A binder to this site on ribonuclease VapC from Pseudomonadota faces a mixed surface, where helices and loops place acidic and basic side chains among leucines and alanines. Covering the nonpolar groups also displaces water from their charged neighbours, a cost that new interactions must repay.

Target sequence: MTFVPDASIAAAWVLPDEDAPLADSALDRLGAETAKVPNVFWHELRNLLLTAQRRGRIDQRHADASIARLRLLPIMCPGETDDLQVMSLARSHQLTAYDASYLALAIREGCALVSLDRRLTGSAAAEGVPAFS

Starting antibody Fv: VH: DVKLVESGGGLVKPGGSLKLSCAASGFTFSSYRMSWVRQTPEKRLEWVAIIRLSGSNKYYSDSVKGRFTISRDNAKNTLYLQMSSLKSEDTAMYYCTRPGKGKLALWNPYYWGQGTSVTVSS VL: DIQMTQSPASLSASVGETVTITCRASGNIYLLVAWYQQKQGKSPQLLVYNGDNLADGVPSRFSGSGSGTQYSLKINSLQPEDFGSYYCQHGNFRQMTFGGGTKLEIK

Modelled complex:
Amino acid sequence: MTFVPDASIAAAWVLPDEDAPLADSALDRLGAETAKVPNVFWHELRNLLLTAQRRGRIDQRHADASIARLRLLPIMCPGETDDLQVMSLARSHQLTAYDASYLALAIREGCALVSLDRRLTGSAAAEGVPAFS
Amino acid sequence: DVKLVESGGGLVKPGGSLKLSCAASGFTFSSYRMSWVRQTPEKRLEWVAIIRLSGSNKYYSDSVKGRFTISRDNAKNTLYLQMSSLKSEDTAMYYCTRPGKGKLALWNPYYWGQGTSVTVSS
Amino acid sequence: DIQMTQSPASLSASVGETVTITCRASGNIYLLVAWYQQKQGKSPQLLVYNGDNLADGVPSRFSGSGSGTQYSLKINSLQPEDFGSYYCQHGNFRQMTFGGGTKLEIK
Repeated sequence: MTFVPDASIAAAWVLPDEDAPLADSALDRLGAETAKVPNVFWHELRNLLLTAQRRGRIDQRHADASIARLRLLPIMCPGETDDLQVMSLARSHQLTAYDASYLALAIREGCALVSLDRRLTGSAAAEGVPAFS
Repeated sequence: DVKLVESGGGLVKPGGSLKLSCAASGFTFSSYRMSWVRQTPEKRLEWVAIIRLSGSNKYYSDSVKGRFTISRDNAKNTLYLQMSSLKSEDTAMYYCTRPGKGKLALWNPYYWGQGTSVTVSS
Repeated sequence: DIQMTQSPASLSASVGETVTITCRASGNIYLLVAWYQQKQGKSPQLLVYNGDNLADGVPSRFSGSGSGTQYSLKINSLQPEDFGSYYCQHGNFRQMTFGGGTKLEIK
């Protein structure tokens, strides 16, 4: 089975002050399962780590190490998103294009979307995306 | 306080089987990954097995893969190691371990039990 | 698989000296290194994790450093209670590996 995590879930795996039981459950599924992500995932993740560094939560050495550690996980980028679908989902659910990219991928792959963002998970439920369990 | 108590060690002949137990207390057992680490008579530390929170994901060192099975009973706060086809090189002190807090220390044993001794000898 | 080569295998030093133990990984381990102390007849105890983070209750005279494949544990102002064995360790999501150990003896 597979699932689509957003960047906030992956950041919780490597940031020391994040306590997110949902992120722990998603991490527990990796190893026997593969995560799938849109291209924007890695851009957002780098930004989250840089922001954490600028706020003093981690230093540069740990930020760089965190991205490298995440690259060791079975996280796959299955390719190009459909621009018109992303734009349609963003409009319909009042999502950013970034968030709509995760939703579009979850719909295409027929698998659960995992996120700490209630608007995004609510949008996934409205689109008939399977619940993450 | 976190406490890990191993039991079930002993003397066994090559080819034999043995099941180790680790009773855990002082923390929410189901929220933590658990592992077995062994120390040989030569004082080398060797990882044996890792099990994740639900017990669905299990990882083994190459030296024990196919012969040992790690398991957990979250209702009983107990970690297990079923050992089969035992060899003389499996002679060691076996430690039950738990990681500390912080995601960055994912597979660094923080808490260790006192150990249970396994001797494989003919 | 990552192998950890620890040196020296044994070390003698006097109280008050500074000692350094090194560990070399066979590939980049991205600060995924920990250091353990084991006193005679006791279980190992974590000193340092993720390269340079001190575990709870560990005196500040202990410090970890390094990057890439080269990592060190430094003990400043050695105390009598610091004698014993020291191990480096690398772990990721699927495996762990320990160095061969360093026996620290107080002169």

All structures and outcomes here are computed, and none has been checked by experiment. HC and LC mark the antibody's heavy and light chains, and unmarked residues belong to the target. Numbering is sequential along each chain. Each trial modifies the reference, meaning the best design so far.

## Trial 1

HC Arg33 to Ser with LC Phe93 to Val is predicted to destabilize the complex, and both are dropped. In the reference, HC Arg33 grazes Leu27 and LC Phe93 rests on Leu73. Smaller side chains may cover these leucines poorly, but the variant cannot be placed reliably.

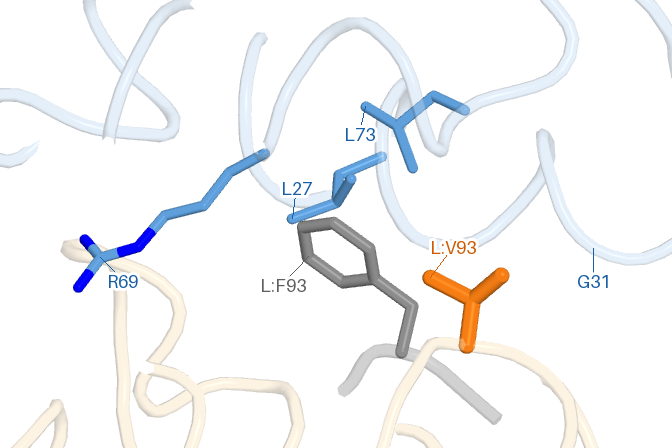
LC Phe93 to Val is shown near Arg69 and Leu73, with the old side chain gray, the new one orange and target residues blue. The close-ups each come from a single predicted structure, whose polar contacts are dashed; only those that persist from model to model count as bonds in the text.

## Trial 2

Changing HC Lys103 to Arg and LC Tyr30 to Asn brings a large predicted destabilization, so the reference stands. The original lysine lies against Trp13, while the tyrosine covers Ala65 and Ala68. Losing that aromatic cover is a plausible cause, although the new binding geometry is uncertain.

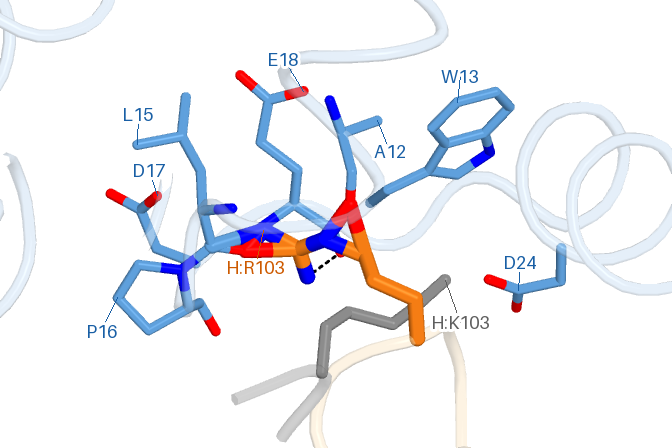
HC Lys103 to Arg appears with Trp13, Leu15 and Glu18.

## Trial 3

LC Tyr30 to Met and LC Asn50 to Gln are predicted to destabilize the complex greatly and are discarded. The ring over Ala65 and Ala68 is again removed, and LC Asn50, which skims His62 and Arg69, is lengthened. Without a dependable structure, neither can be singled out.

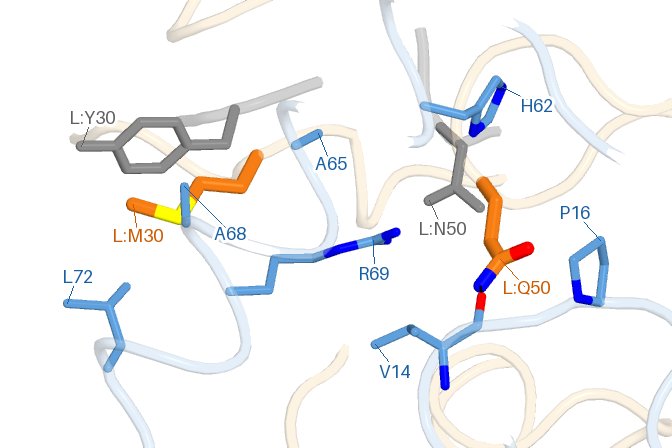
LC Tyr30 to Met and LC Asn50 to Gln appear with His62, Ala65, Ala68 and Arg69.

## Trial 4

HC Arg52 to Asn with HC Ala105 to Gln is predicted to stabilize the complex, giving a new reference. The arginine hydrogen-bonds to the backbone of Asp28 and Leu30, whereas the shorter amide engages both the backbone and side chain of Asp28. HC Asn57 also gains a bond to the Ala32 backbone. HC position 105 has no persistent contact before or after, though the pairing leaves its share unresolved.

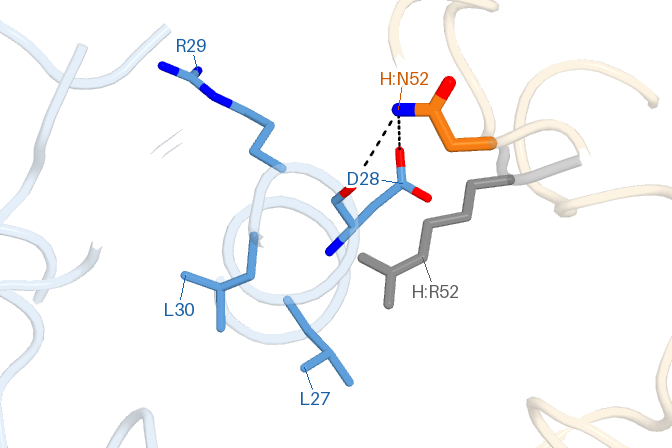
HC Arg52 to Asn is drawn beside Asp28 and Leu30.

## Trial 5

On its own, HC Gly102 to Leu yields a predicted stabilization and is kept. Leucine reaches Asp24, where glycine has no side chain to offer. HC Lys101 gains a salt bridge to Asp19, and HC Leu104 gains a main-chain hydrogen bond with Trp13 and packing against Val14, suggesting a better-seated CDR-H3 loop.

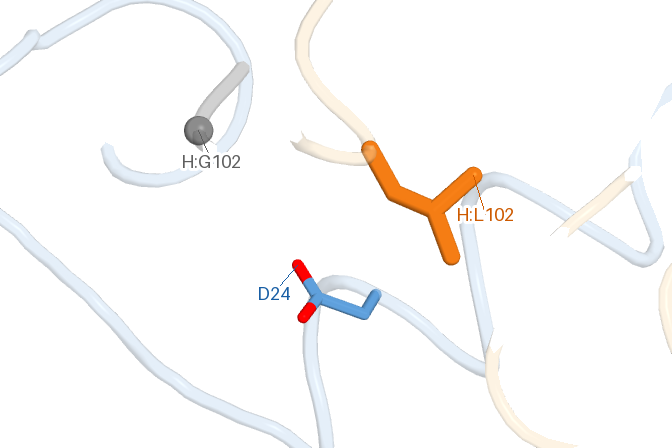
HC Gly102 to Leu appears with Asp24, the old binder overlaid on the new pose.

## Trial 6

Substituting HC Asn52 to Asp and HC Ser54 to Asn strongly destabilizes the modelled complex, and neither is retained. HC position 52 loses its hydrogen bond to Asp28, and both residues shift toward Ala32. Repulsion between the new carboxylate and Asp28 is a likely reason.

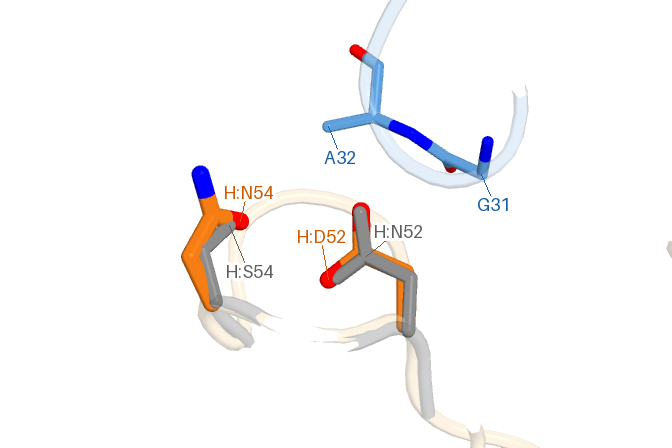
HC Asn52 to Asp and HC Ser54 to Asn appear with Gly31 and Ala32, the old binder overlaid on the new pose.

## Trial 7

HC Leu53 to Arg and LC Leu32 to Met are together predicted to stabilize the complex and enter the reference. Arginine keeps the Asp28 contacts and adds a hydrogen bond to Ser25, which may suit this polar patch better than leucine. Methionine preserves packing against Arg69. The salt bridge from HC Lys101 to Asp19 lapses.

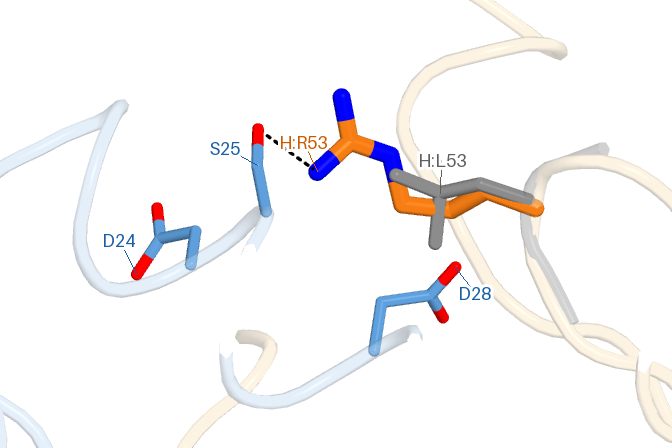
HC Leu53 to Arg is shown with Asp24, Ser25 and Asp28.

## Trial 8

HC Leu106 to Phe leaves predicted stability essentially unchanged and is not adopted. Neither side chain engages the target consistently.

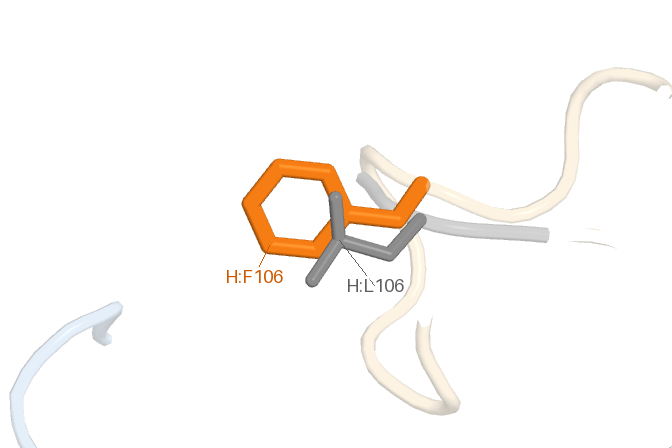
HC Leu106 to Phe is shown with no target residue near enough to draw.

## Trial 9

For HC Arg53 to His with HC Asn57 to Val, the prediction is destabilization, so the reference holds. Histidine bonds to Asp28 but loses Ser25, and HC Asn52 gives up a bond to Asp28. Valine still touches Ala32 but cannot reproduce the amide's hydrogen bonds to the backbone of Asp28, Arg29, Leu30 and Ala32, perhaps leaving polar groups covered without partners.

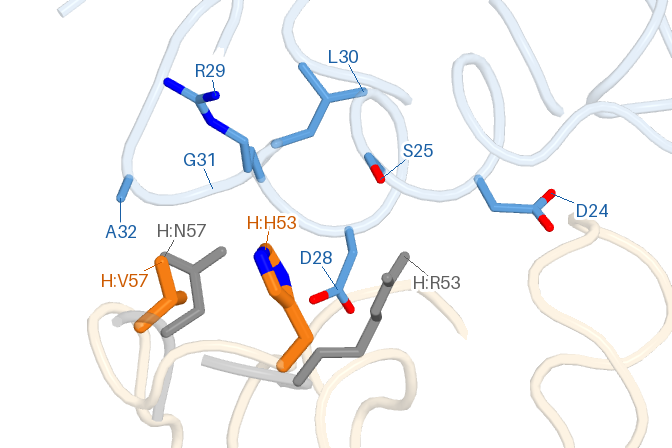
HC Arg53 to His and HC Asn57 to Val appear with Ser25, Asp28 and Ala32.

## Trial 10

Combining HC Arg33 to Trp with HC Trp107 to Leu is predicted to stabilize the complex, and both carry forward. Where arginine only brushes Asp28, the indole hydrogen-bonds to it and lies against both it and Leu27, apparently taking over the Leu27 contact from HC position 107. Salt bridges form from HC Arg53 to Asp28 and from HC Lys101 to Asp19.

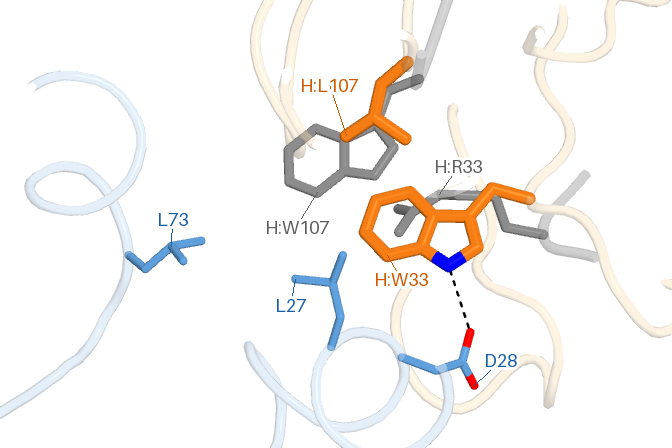
HC Arg33 to Trp and HC Trp107 to Leu are drawn with Leu27, Asp28 and Leu73.

## Trial 11

With HC Arg53 to Ser and HC Asn57 to Gly, predicted stability is about level, and the reference stays. Serine trades the Asp28 salt bridge for a hydrogen bond, while glycine forfeits the bonds to the target backbone. New contacts with Gly31 from HC Trp33 and HC Tyr59 may compensate.

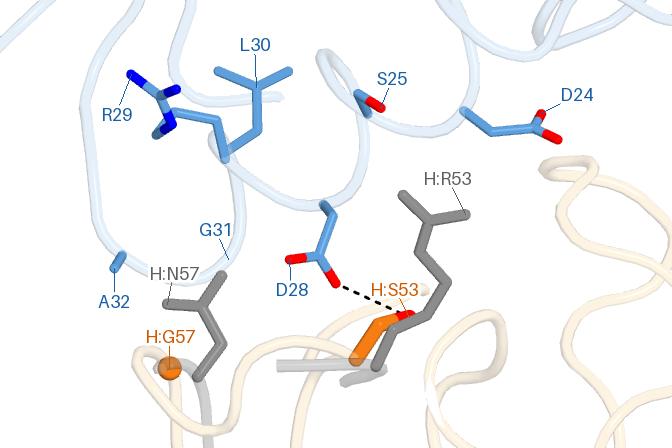
HC Arg53 to Ser and HC Asn57 to Gly appear with Asp28, Gly31 and Ala32.

## Trial 12

HC Asn57 to Gln plus HC Leu104 to Gln is predicted to destabilize the complex severely and is rejected. HC Leu104 nestles among Trp13, Val14, Leu27, Arg69, Leu70 and Leu73. Glutamine hardly engages this pocket, probably because burying an amide in largely nonpolar surroundings is costly. HC Gln57 still bonds to the target backbone, but HC Asn52 loses its hydrogen bonds to Asp28.

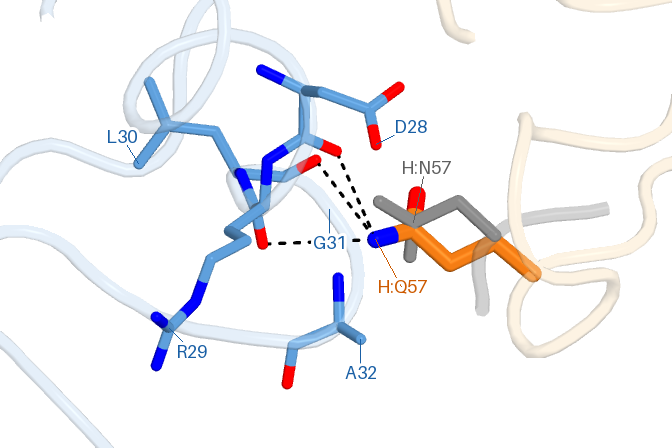
HC Asn57 to Gln is shown along Asp28 through Ala32.

## Trial 13

Pairing LC Tyr30 to Thr with LC Asp52 to Asn destabilizes the predicted complex, so both are set aside. Threonine reaches Ala68 but not Ala65. The neutral amide reduces the Arg61 salt bridge to a hydrogen bond and loses the bond to His62. Either deficit could matter.

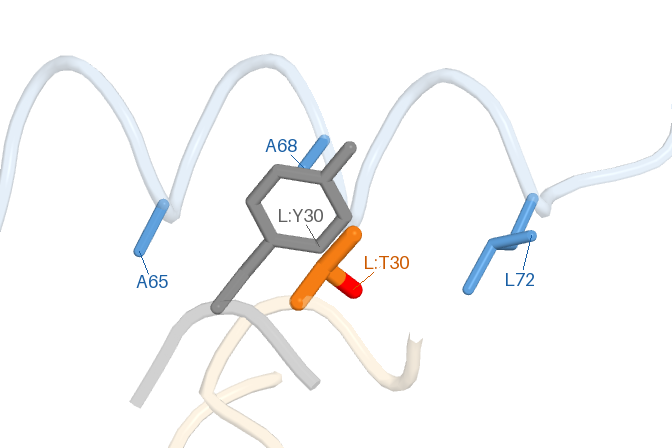
LC Tyr30 to Thr appears with Ala65, Ala68 and Leu72.

## Trial 14

HC Lys101 to Asp with LC Asp52 to Asn causes a large predicted destabilization and is not kept. The salt bridges to Asp19 and Arg61 both disappear, and the added carboxylate may also be repelled by Asp19.

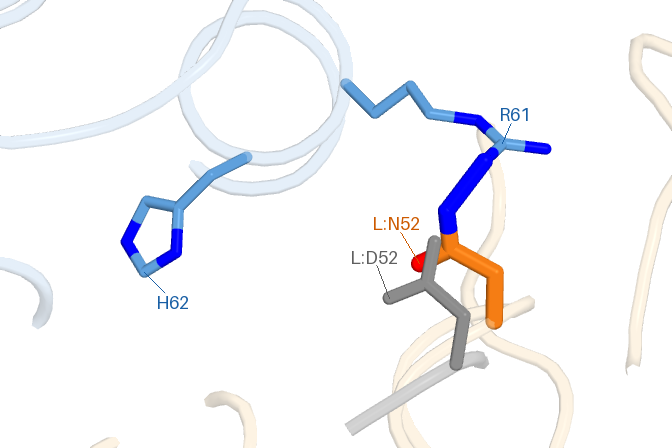
LC Asp52 to Asn is drawn beside Arg61 and His62.

## Trial 15

LC Met32 to Gln and LC Asn53 to Phe are predicted to destabilize the complex, leaving the reference in place. Methionine spans Ala68, Arg69 and Leu72, whereas the more polar glutamine retains only Arg69. HC Leu104 and HC Gln105 each lose an interaction with Arg69, and the new phenyl contact with His62 seems insufficient compensation.

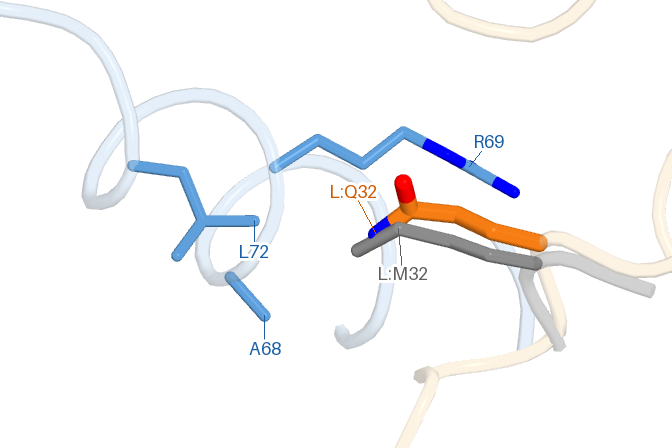
LC Met32 to Gln is shown with Ala68, Arg69 and Leu72.

## Trial 16

Together, HC Gly55 to Pro, HC Pro99 to Leu and LC Asn92 to Thr are predicted to stabilize the complex and are retained. Their own contacts do not explain this: neither HC position steadily touches the target, and LC position 92 meets Leu72 either way. Loop shape may contribute, since HC Lys103 gains packing against Trp13 and Leu15, although some HC contacts with Ser25, Leu27 and Asp28 are lost.

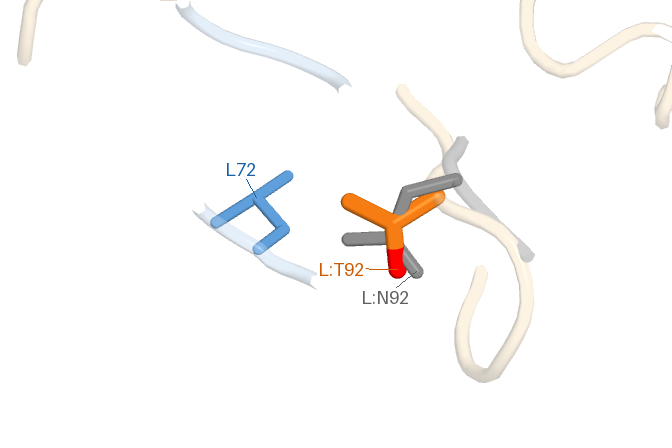
LC Asn92 to Thr appears beside Leu72.

## The resulting interface

Trial 16 gives the best design overall, with a complex predicted to be far more stable than the starting one. It carries HC Trp33, HC Asn52, HC Arg53, HC Pro55, HC Leu99, HC Leu102, HC Gln105, HC Leu107, LC Met32 and LC Thr92.

Final Fv: VH: DVKLVESGGGLVKPGGSLKLSCAASGFTFSSYWMSWVRQTPEKRLEWVAIINRSPSNKYYSDSVKGRFTISRDNAKNTLYLQMSSLKSEDTAMYYCTRLGKLKLQLLNPYYWGQGTSVTVSS VL: DIQMTQSPASLSASVGETVTITCRASGNIYLMVAWYQQKQGKSPQLLVYNGDNLADGVPSRFSGSGSGTQYSLKINSLQPEDFGSYYCQHGTFRQMTFGGGTKLEIK

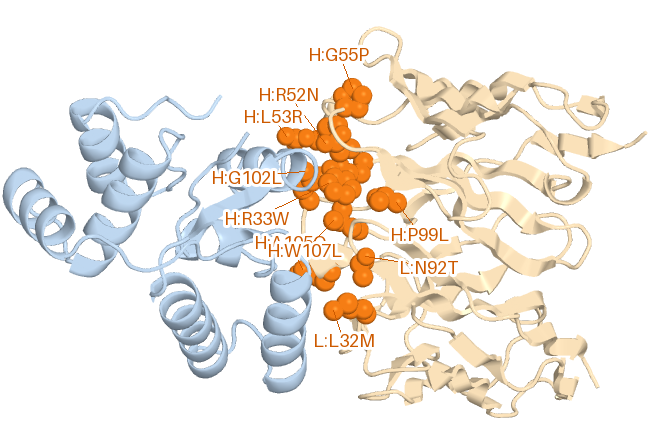
The final complex has the target in pale blue, the binder in pale orange and side chains that differ from the start as orange spheres.

The predictions favor a nonpolar center with matched polar groups around it. HC Leu104 occupies the leucine-rich pocket, supported by HC Lys103 against Trp13 and by HC Leu102 against Asp24, the only gain isolated to one substitution. Along the helix from Ala65 to Leu73, the preferred side chains are large and aromatic or nonpolar, as in LC Tyr30, LC Met32 and LC Phe93. Asp28 and the adjacent backbone suit hydrogen-bond donors at HC positions 33, 52, 53 and 57, although serine and glycine together are tolerated at the last two. Arg61 pairs best with a carboxylate at LC position 52.

Judging from paired substitutions, the predictions disfavor acids facing Asp19 or Asp28, neutralizing LC Asp52, shrinking the LC aromatics, and placing polar amides at HC position 104 or LC position 32.